# Designing a minibinder against an AbiEi antitoxin

The target is a bacterial transcriptional regulator of the AbiEi family, the antitoxin of a type IV toxin–antitoxin system.

Target sequence: MEHLEEYKNIFDKYGGMMRTKELQKEKIFYPKLQYLIREGSVEQVRYGYYQWVDPDDFSEVGTVIRLFPDAVFCMNTALFYYGYSDRTPAAWHLAVSKDSGKSRFHIDYPFVKPYYIEPKVLLLGTTKVNMDGHEVCMYDKDRLICDCLRYRNKMDKEIFNKAIQSYIKDSNKNIPKLLEYAEPLRVKRLVKDLIGVWL

The binder is a helical miniprotein of 79 residues.

Starting binder sequence: QFTKRQKRKLLKIFRRFPGPEGMSPLFSILIEALEEDDESRLRAALSSDDGEESWESRALRENAERLLERFPKEEEALQ

The predicted pose of the binder on its target:
């Protein structure tokens, strides 16, 4: 007799991902855990992190947000989402606090690229969007462009140029928000020089 | 042959880069090879050089190869 629904309900209490300590609290010890893994209902994502397998979810996004619930989708991931880039990113671009430990991003899968952001501006210009059936935290268009200006020298030149041109043509951009974000992000001069000349 | 876990990861990567209408040649070959559990066909498709290649196909190839390189290490960690 299999009690898979019982274990699924336990995982759901933890948002679909349980750490070793949480498994112990729920009395899911090593023999049962190994059975669930071998049977295909649970998978280890990294050391000490286990998620319930949803056979109908074909996206990495669920795993990313469960591993990094404090992150904001940014840069090339957000550029692609808004149609400001036609290049699917090779990794998930995630903004996290500068206070975040770097070792958490040393994982074999999924592929992520962290950006370490000052806590005082980390949540500036965030919004919720639906990505592959998951609600995620992402920067809005105007904060995203400020970030592109900020990281201009580290971006692929063609991706940067297309992002700026797409924003200039976007009738739904919010220039007042762009200017508001530019000050604490220290990109006011770049906004004037690189975006202002087109307006 | 790939484990269920490995196939799921590969499929998730492949579906990020489907090409126009989900029908790019590389994407289609990789999906078919994975459905048939034909590891040699899958690896052959990834290693073939067709000269000029779209950004999508290049990204798909790079991501798939990167994941395949991680599979032996991942298996050791789980044992």
């Amino acid at each position: 007799m299999e009690h898979l629904e019982e274990y699924k309900n336990i995982f759901d209490k933890y948002g679909g991902m349980m750490r070793t300590k949480e498994l112990q609290k729920e009395k899911i010890f090593y023999p049962k855990l190994q059975y669930l893994i071998r049977e295909g209902s649970v998978e280890q994502v990294r050391y000490g992190y286990y998620q319930w397998v949803d056979p109908d979810d074909f996206s990495e996004v669920g795993t990313v947000i469960r591993l990094f619930p404090d992150a904001v989708f940014c840069m090339n991931t957000a550029l692609f989402y808004y149609g400001y880039s036609d290049r699917t990113p090779a990794a998930w671009h995630l903004a996290v606090s500068k206070d975040s430990g770097k070792s958490r991003f040393h994982i074999d899968y999924p592929f992520v690229k962290p950006y370490y952001i000052e806590p005082k501006v980390l949540l500036l210009g965030t919004t919720k969007v639906n990505m592959d059936g998951h609600e995620v935290c992402m920067y809005d268009k105007d904060r995203l462009i400020c970030d592109c200006l900020r990281y201009r020298n580290k971006m692929d030149k063609e991706i940067f140029n297309k992002a700026i041109q797409s924003y200039i043509k976007d009738s739904n951009k919010n220039i007042p928000k762009l200017l508001e974000y530019a000050e604490p992000l220290r990109v006011k001069r770049l906004v004037k020089d690189l975006i202002g000349v087109w307006l | 042959q790939f484990t269920k876990r490995q196939k799921r990861k590969l499929l998730k990567i492949f579906r990020r880069f489907p090409g126009p209408e989900g029908m790019s040649p590389l994407f289609s070959i990789l999906i078919e090879a994975l459905e048939e559990d034909d590891e040699s066909r899958l690896r052959a498709a990834l290693s073939s050089d067709d000269g000029e290649e779209s950004w999508e196909s290049r990204a798909l190839r790079e991501n798939a190869e990167r994941l395949l390189e991680r599979f032996p290490k991942e298996e050791e960690a789980l044992q």

The site on the target is made largely of loops, including those around Phe58, Thr88 and Tyr109. It also takes in the strand residues Glu43 to Val45 and Trp92, and the helical Glu60. The binder meets it mainly with helices 1 and 4.

All structures and effects here come from comparing computer predictions, and none is measured. Each variant is built on, and judged against, the current lead, meaning the best design so far. Mutations always refer to the binder.

## Binder helix 1, from the target's strand to Glu60

Q: Does K9R tend to improve or spoil predicted binding?

A: It tends to improve it, and this variant becomes the current lead. Lys9, in binder helix 1, rests against the target's Tyr109. Arginine keeps that contact and adds a hydrogen bond to the backbone of the target's Val45, while binder Ile13 picks up the target's Phe111. The longer side chain and its broad guanidinium tip probably let arginine link the aromatic ring to the strand.

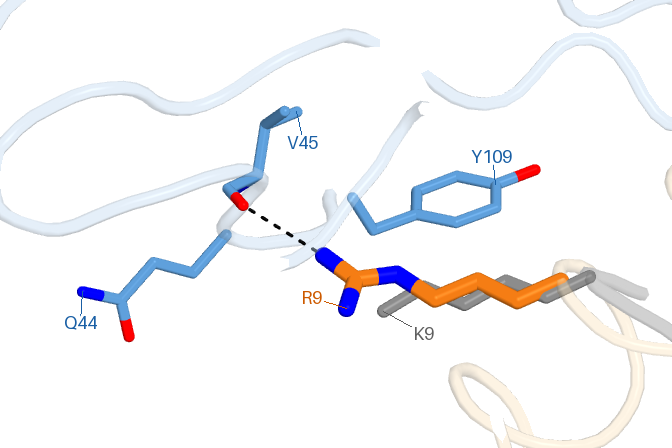
K9R is shown with the target's Gln44, Val45 and Tyr109, with the old side chain in gray, the new one in orange and target residues in blue. Only one of the repeated predictions is pictured each time, with dashes for its possible hydrogen bonds; the text counts only contacts that most of the models share.

Q: Is R15E expected to improve, impair or maintain binding?

A: It likely impairs it severely. Arg15, further along helix 1, lies against the target's Phe58, whereas the glutamate variant yields no reliable model of the complex. A long, positive side chain suits an aromatic face, and a negative one may also be repelled by the target's nearby Asp57 and Glu60.

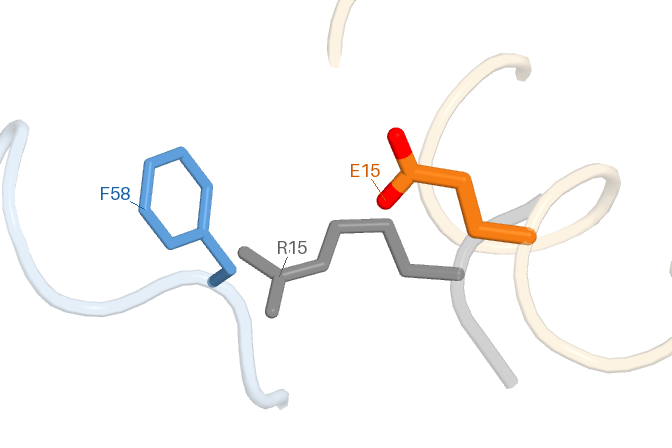
R15E is shown beside the target's Phe58.

Q: Compared with the current lead, does the variant with R16E and L67F have improved predicted binding?

A: No, it declines sharply. In the lead, helix 1's Arg16 forms a salt bridge with the target's Glu60, hydrogen-bonds to the backbone of its Pro89 and leans on its Trp92. Leu67, in binder helix 4, touches the target's Tyr109. The variant cannot be placed with confidence. An acid facing Glu60 is a plausible cause, but this pairing cannot separate the two mutations.

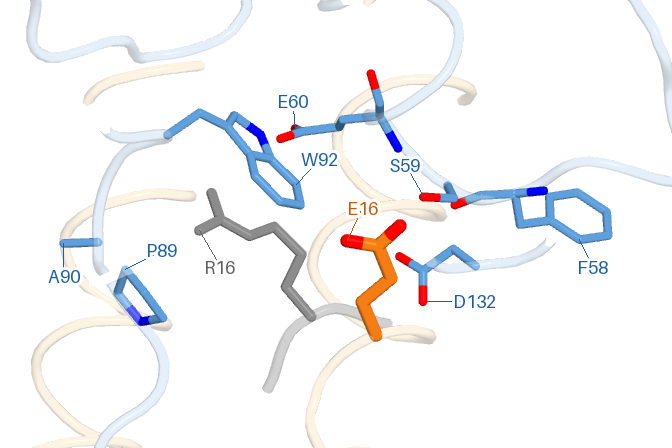
R16E, with the variant laid onto the earlier design's pose, is shown among target residues including Glu60, Pro89 and Trp92.

Q: Good or bad for modelled binding: R16H?

A: Very bad. With only binder Arg16 changed, the prediction again fails to settle on a bound arrangement. Histidine is shorter and mostly uncharged, so it probably cannot pair with the target's Glu60 while also reaching the Pro89 backbone.

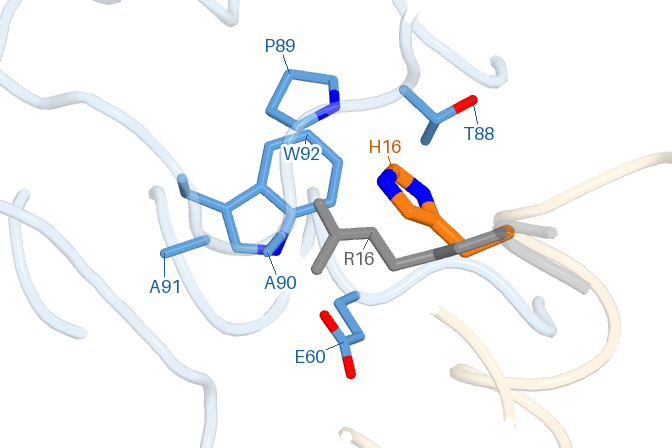
R16H, overlaid on the earlier design's pose, is shown with the target's Glu60, Thr88 to Ala91 and Trp92.

## Binder helix 4 and the target's Asp108–Phe111 loop

Q: Should R70A go into an affinity-maturation round?

A: It is optional; predicted binding seems unaffected, and the lead stays as it is. Arg70, in binder helix 4, makes a salt bridge with the target's Asp108. Alanine still touches that residue but gives up the charge pairing, and binder Arg5 loses its hydrogen bond to the target's Gln44 backbone. The bridge apparently adds little, as is common for charge pairs exposed to water.

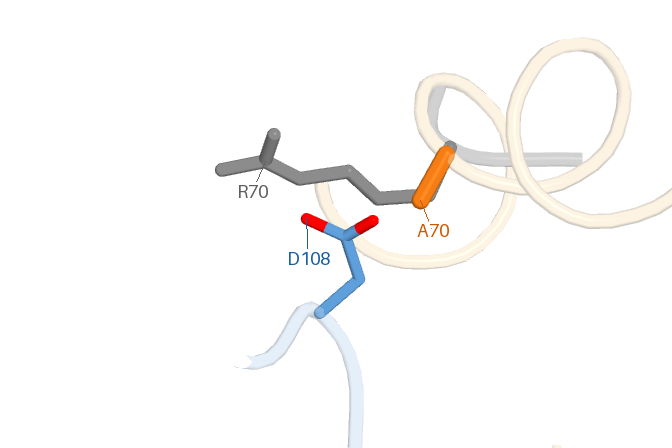
R70A is shown next to the target's Asp108.

Q: Briefly, what does L67F alone do to computed binding?

A: It impairs it greatly. Phenylalanine contacts the target's Tyr109 just as binder Leu67 does, but binder Ile13 no longer meets the target's Phe111. The bulkier ring may disturb the fit between the helices and this loop, though the contacts alone do not account for so large a drop.

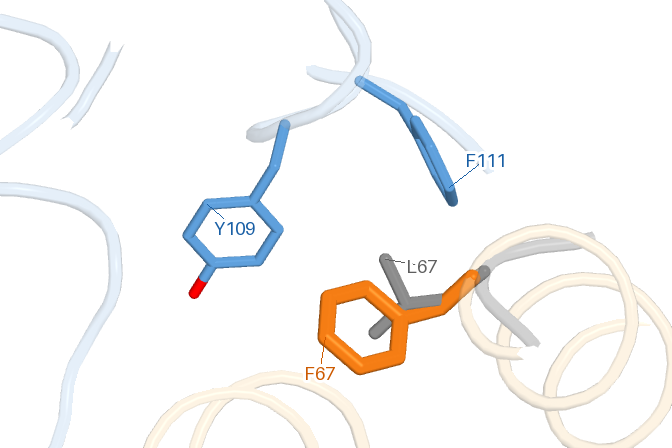
L67F is shown with the target's Tyr109 and Phe111.

Q: Do K12Q and L67N together tend to improve or spoil predicted binding?

A: They tend to spoil it badly. In the lead, Lys12 of helix 1 stretches along the target's Phe58, Ser59 and Glu60, and binder Leu67 sits against the target's Tyr109. No trustworthy complex emerges for the variant. Glutamine removes a positive charge beside an acid, and asparagine puts a polar group at a hydrophobic contact; either or both could be responsible.

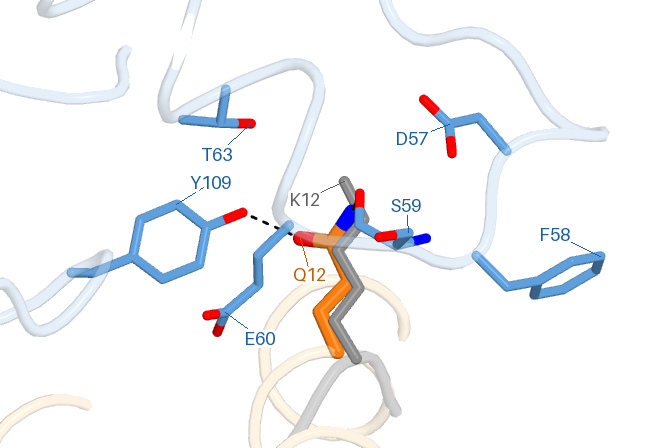
K12Q is shown with target residues including Asp57, Phe58, Ser59 and Glu60.

Q: Would you estimate that N63W improves, impairs or maintains binding?

A: It likely impairs it, and by a wide margin. Asn63, in binder helix 4, nestles against the target's Phe111, and tryptophan leaves the binder's placement uncertain. Pairing aromatic rings can be favorable, but there is probably too little room here for an indole.

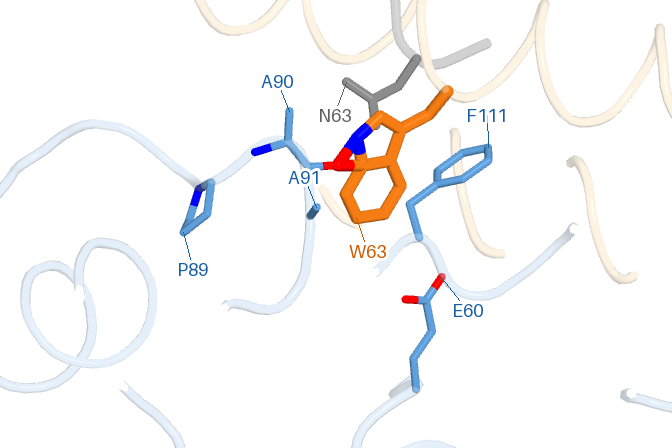
N63W is shown with the target's Phe111, Glu60 and Pro89 to Ala91.

## The target's Glu43 strand and Phe58 loop

Q: Next to the current lead, is binding predicted to improve with R5Q and E74D?

A: No, it falls steeply. Arg5, early in binder helix 1, hydrogen-bonds to the target's Gln44 backbone, while Glu74 in binder helix 5 only grazes the target's Asp108. The variant has no dependable bound model. Losing a positive charge near the target's Glu43 might matter, as might aspartate's weaker preference for helices, but the contacts do not settle the cause.

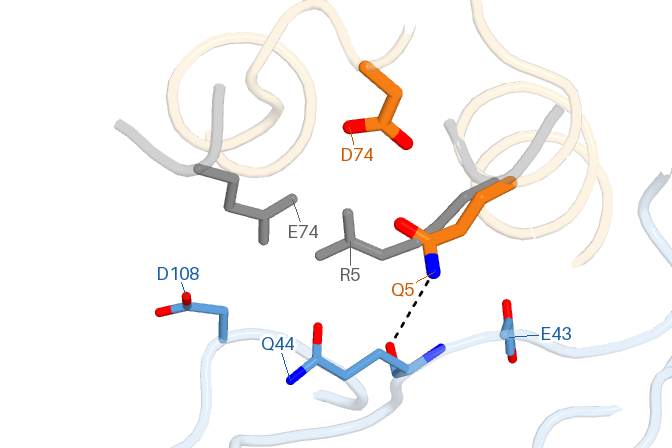
R5Q and E74D are shown with the target's Glu43, Gln44 and Asp108.

Q: Good or bad for predicted binding: L11N, K12F, R15W and E56V together?

A: Decidedly bad. Binder Leu11, Lys12 and Arg15 all gather around the target's Phe58, and Glu56 in binder helix 4 lightly brushes the target's Asp86 and Thr88. After the changes, no convincing docked arrangement remains. Trading positive side chains for bulky rings may suit this acidic neighborhood poorly, although no single mutation can be blamed.

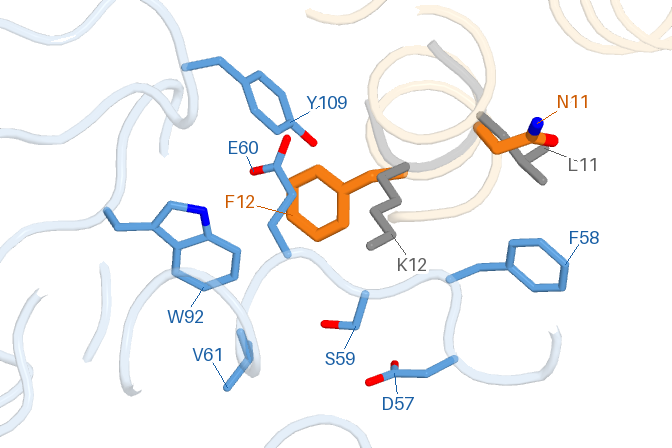
K12F and L11N, laid onto the earlier design's pose, are shown with target residues including Asp57 to Val61.

Q: Does K12R belong in an affinity-maturation round?

A: No; it is predicted to undermine binding. Arginine keeps binder Lys12's contacts with the target's Phe58, Ser59 and Glu60, and even adds a hydrogen bond to the target's Asp57 backbone. The contacts therefore do not explain the decline. Perhaps the slimmer lysine simply fits better.

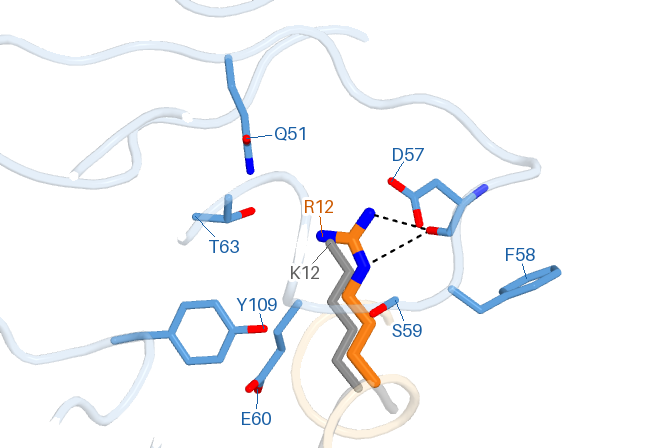
K12R is shown with target residues including Asp57, Phe58, Ser59 and Glu60.

## The target's Asp86–Trp92 segment

Q: In brief, what do E21P and A59T do to modelled binding?

A: They improve it, and both are carried into the new lead. Position 21, in binder helix 2, has no lasting target contact as glutamate or proline. In helix 4, Ala59 has none either, but threonine reaches the target's Ala90, and binder Glu56 gains a hydrogen bond to the target's Thr88 backbone. The slightly larger side chain may fill a gap, while proline could help by stiffening the binder; their effects are not separated.

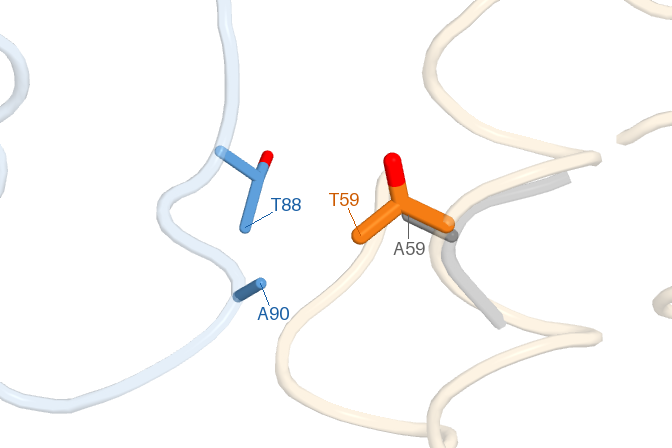
A59T is shown with the target's Thr88 and Ala90.

Q: Does R16Q tend to strengthen or spoil computed binding?

A: It tends to spoil it severely, and no credible complex is found. Glutamine can donate hydrogen bonds, but it lacks the charge and reach that binder Arg16 brings to the target's Glu60, Pro89 and Trp92. Together with the histidine result, this suggests that being polar is not enough here.

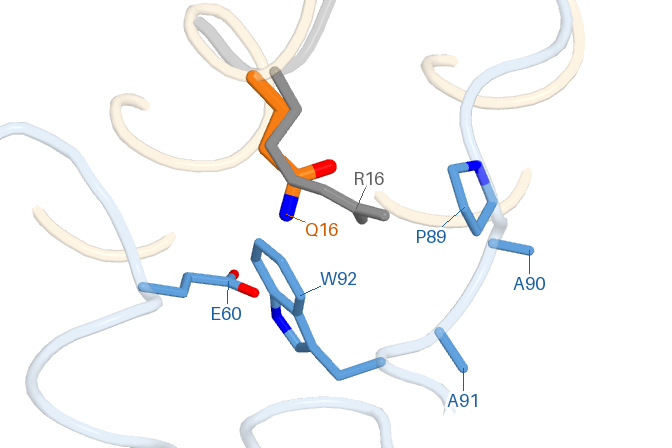
R16Q is shown with the target's Glu60, Pro89, Ala90, Ala91 and Trp92.

Q: Are R5S, G19R, S24E and E56N together expected to improve, impair or maintain binding?

A: They likely improve it, and all four pass into the lead. Binder Glu56 hydrogen-bonds to the side chain and backbone of the target's Thr88; asparagine does the same and also bonds to the Asp86 backbone. A neutral amide can donate hydrogen bonds and avoids repelling that acid, which may help. Binder Ser5 bonds to the target's Glu43, replacing arginine's link to Gln44, so position 5 evidently need not be positive in this setting.

Binder positions 19, in a loop, and 24, in helix 2, make no steady target contact before or after. Elsewhere, binder Pro18 meets the target's Phe80, while binder Leu11, Arg70 and Leu78 let go of the target's Phe58, Phe111 and Gln44, respectively. The gain belongs to the set as a whole.

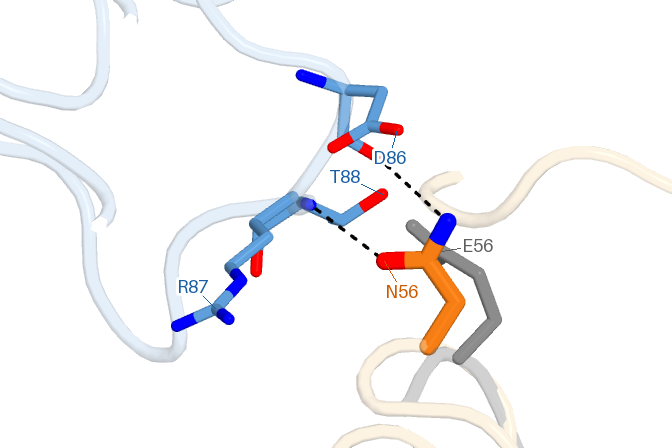
E56N is shown with the target's Asp86, Arg87 and Thr88.

## The aromatic contacts of helices 1 and 4

Q: Relative to the current lead, does the variant with R9N, W55M, N63Q and R66E have improved predicted binding?

A: No, it drops drastically. Binder Arg9 now forms a salt bridge with the target's Glu43, bonds to its Gln44 backbone and lies on its Tyr109. In helix 4, Trp55 rests on the target's Arg87 and bonds to its Thr88 backbone, while binder Asn63 and Arg66 flank the target's Phe111. The variant cannot be positioned reliably, probably because several anchors change at once.

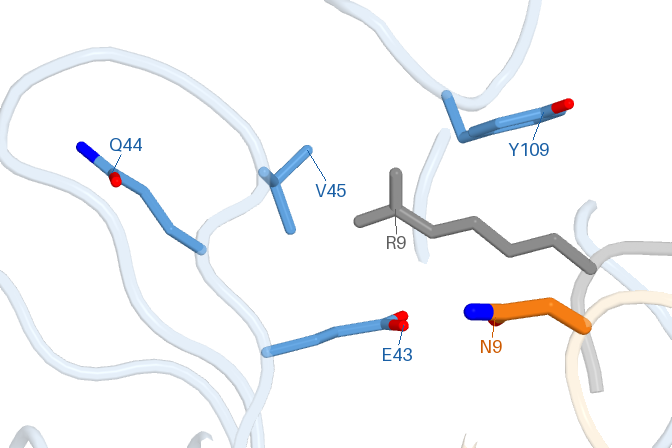
R9N is shown with the target's Glu43, Gln44, Val45 and Tyr109.

Q: Good or bad for computed binding: R15K?

A: Neither, so the lead keeps Arg15. Lysine preserves the contact with the target's Phe58, and binder Asn63 gains a hydrogen bond to the target's Ala90 backbone without a clear benefit. Given the glutamate result, a long, positive side chain seems to be what suits this position.

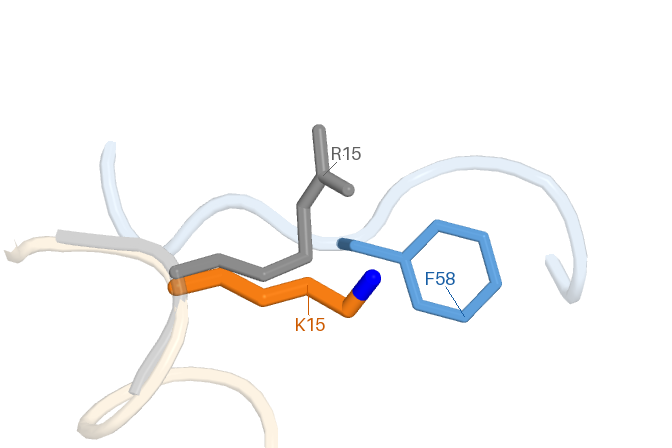
R15K is shown beside the target's Phe58.

## The assembled interface

The best design overall carries R5S, K9R, G19R, E21P, S24E, E56N and A59T. Its modelled interface is confident, and it is predicted to bind far better than the starting design.

Final binder sequence: QFTKSQKRRLLKIFRRFPRPPGMEPLFSILIEALEEDDESRLRAALSSDDGEESWNSRTLRENAERLLERFPKEEEALQ

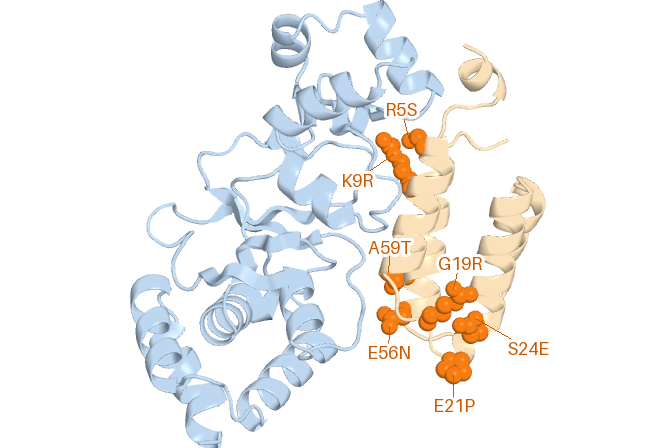
The final complex is shown with the target in pale blue, the binder in pale orange and side chains that differ from the start as orange spheres.

## What this target wants from a binder

The predictions favor a positively charged helix 1. On the binder, that means arginine at 16 for the target's Glu60, Pro89 and Trp92, and arginine at 9 between the target's Glu43 strand and Tyr109. Around the target's Phe58, lysine is preferred to arginine at binder position 12, while either serves at 15.

On helix 4, they favor modest side chains against the target's aromatic loop: Leu67 at Tyr109 and Asn63 at Phe111. Binder Trp55, Asn56 and Thr59 cover the target's Asp86 to Ala90, and binder Ser5 bonds to the target's Glu43, although none of these is tested alone. The charge at binder position 70 appears dispensable.

The predictions argue against replacing binder Arg16, placing an acid at 15, or putting phenylalanine at 67 or tryptophan at 63.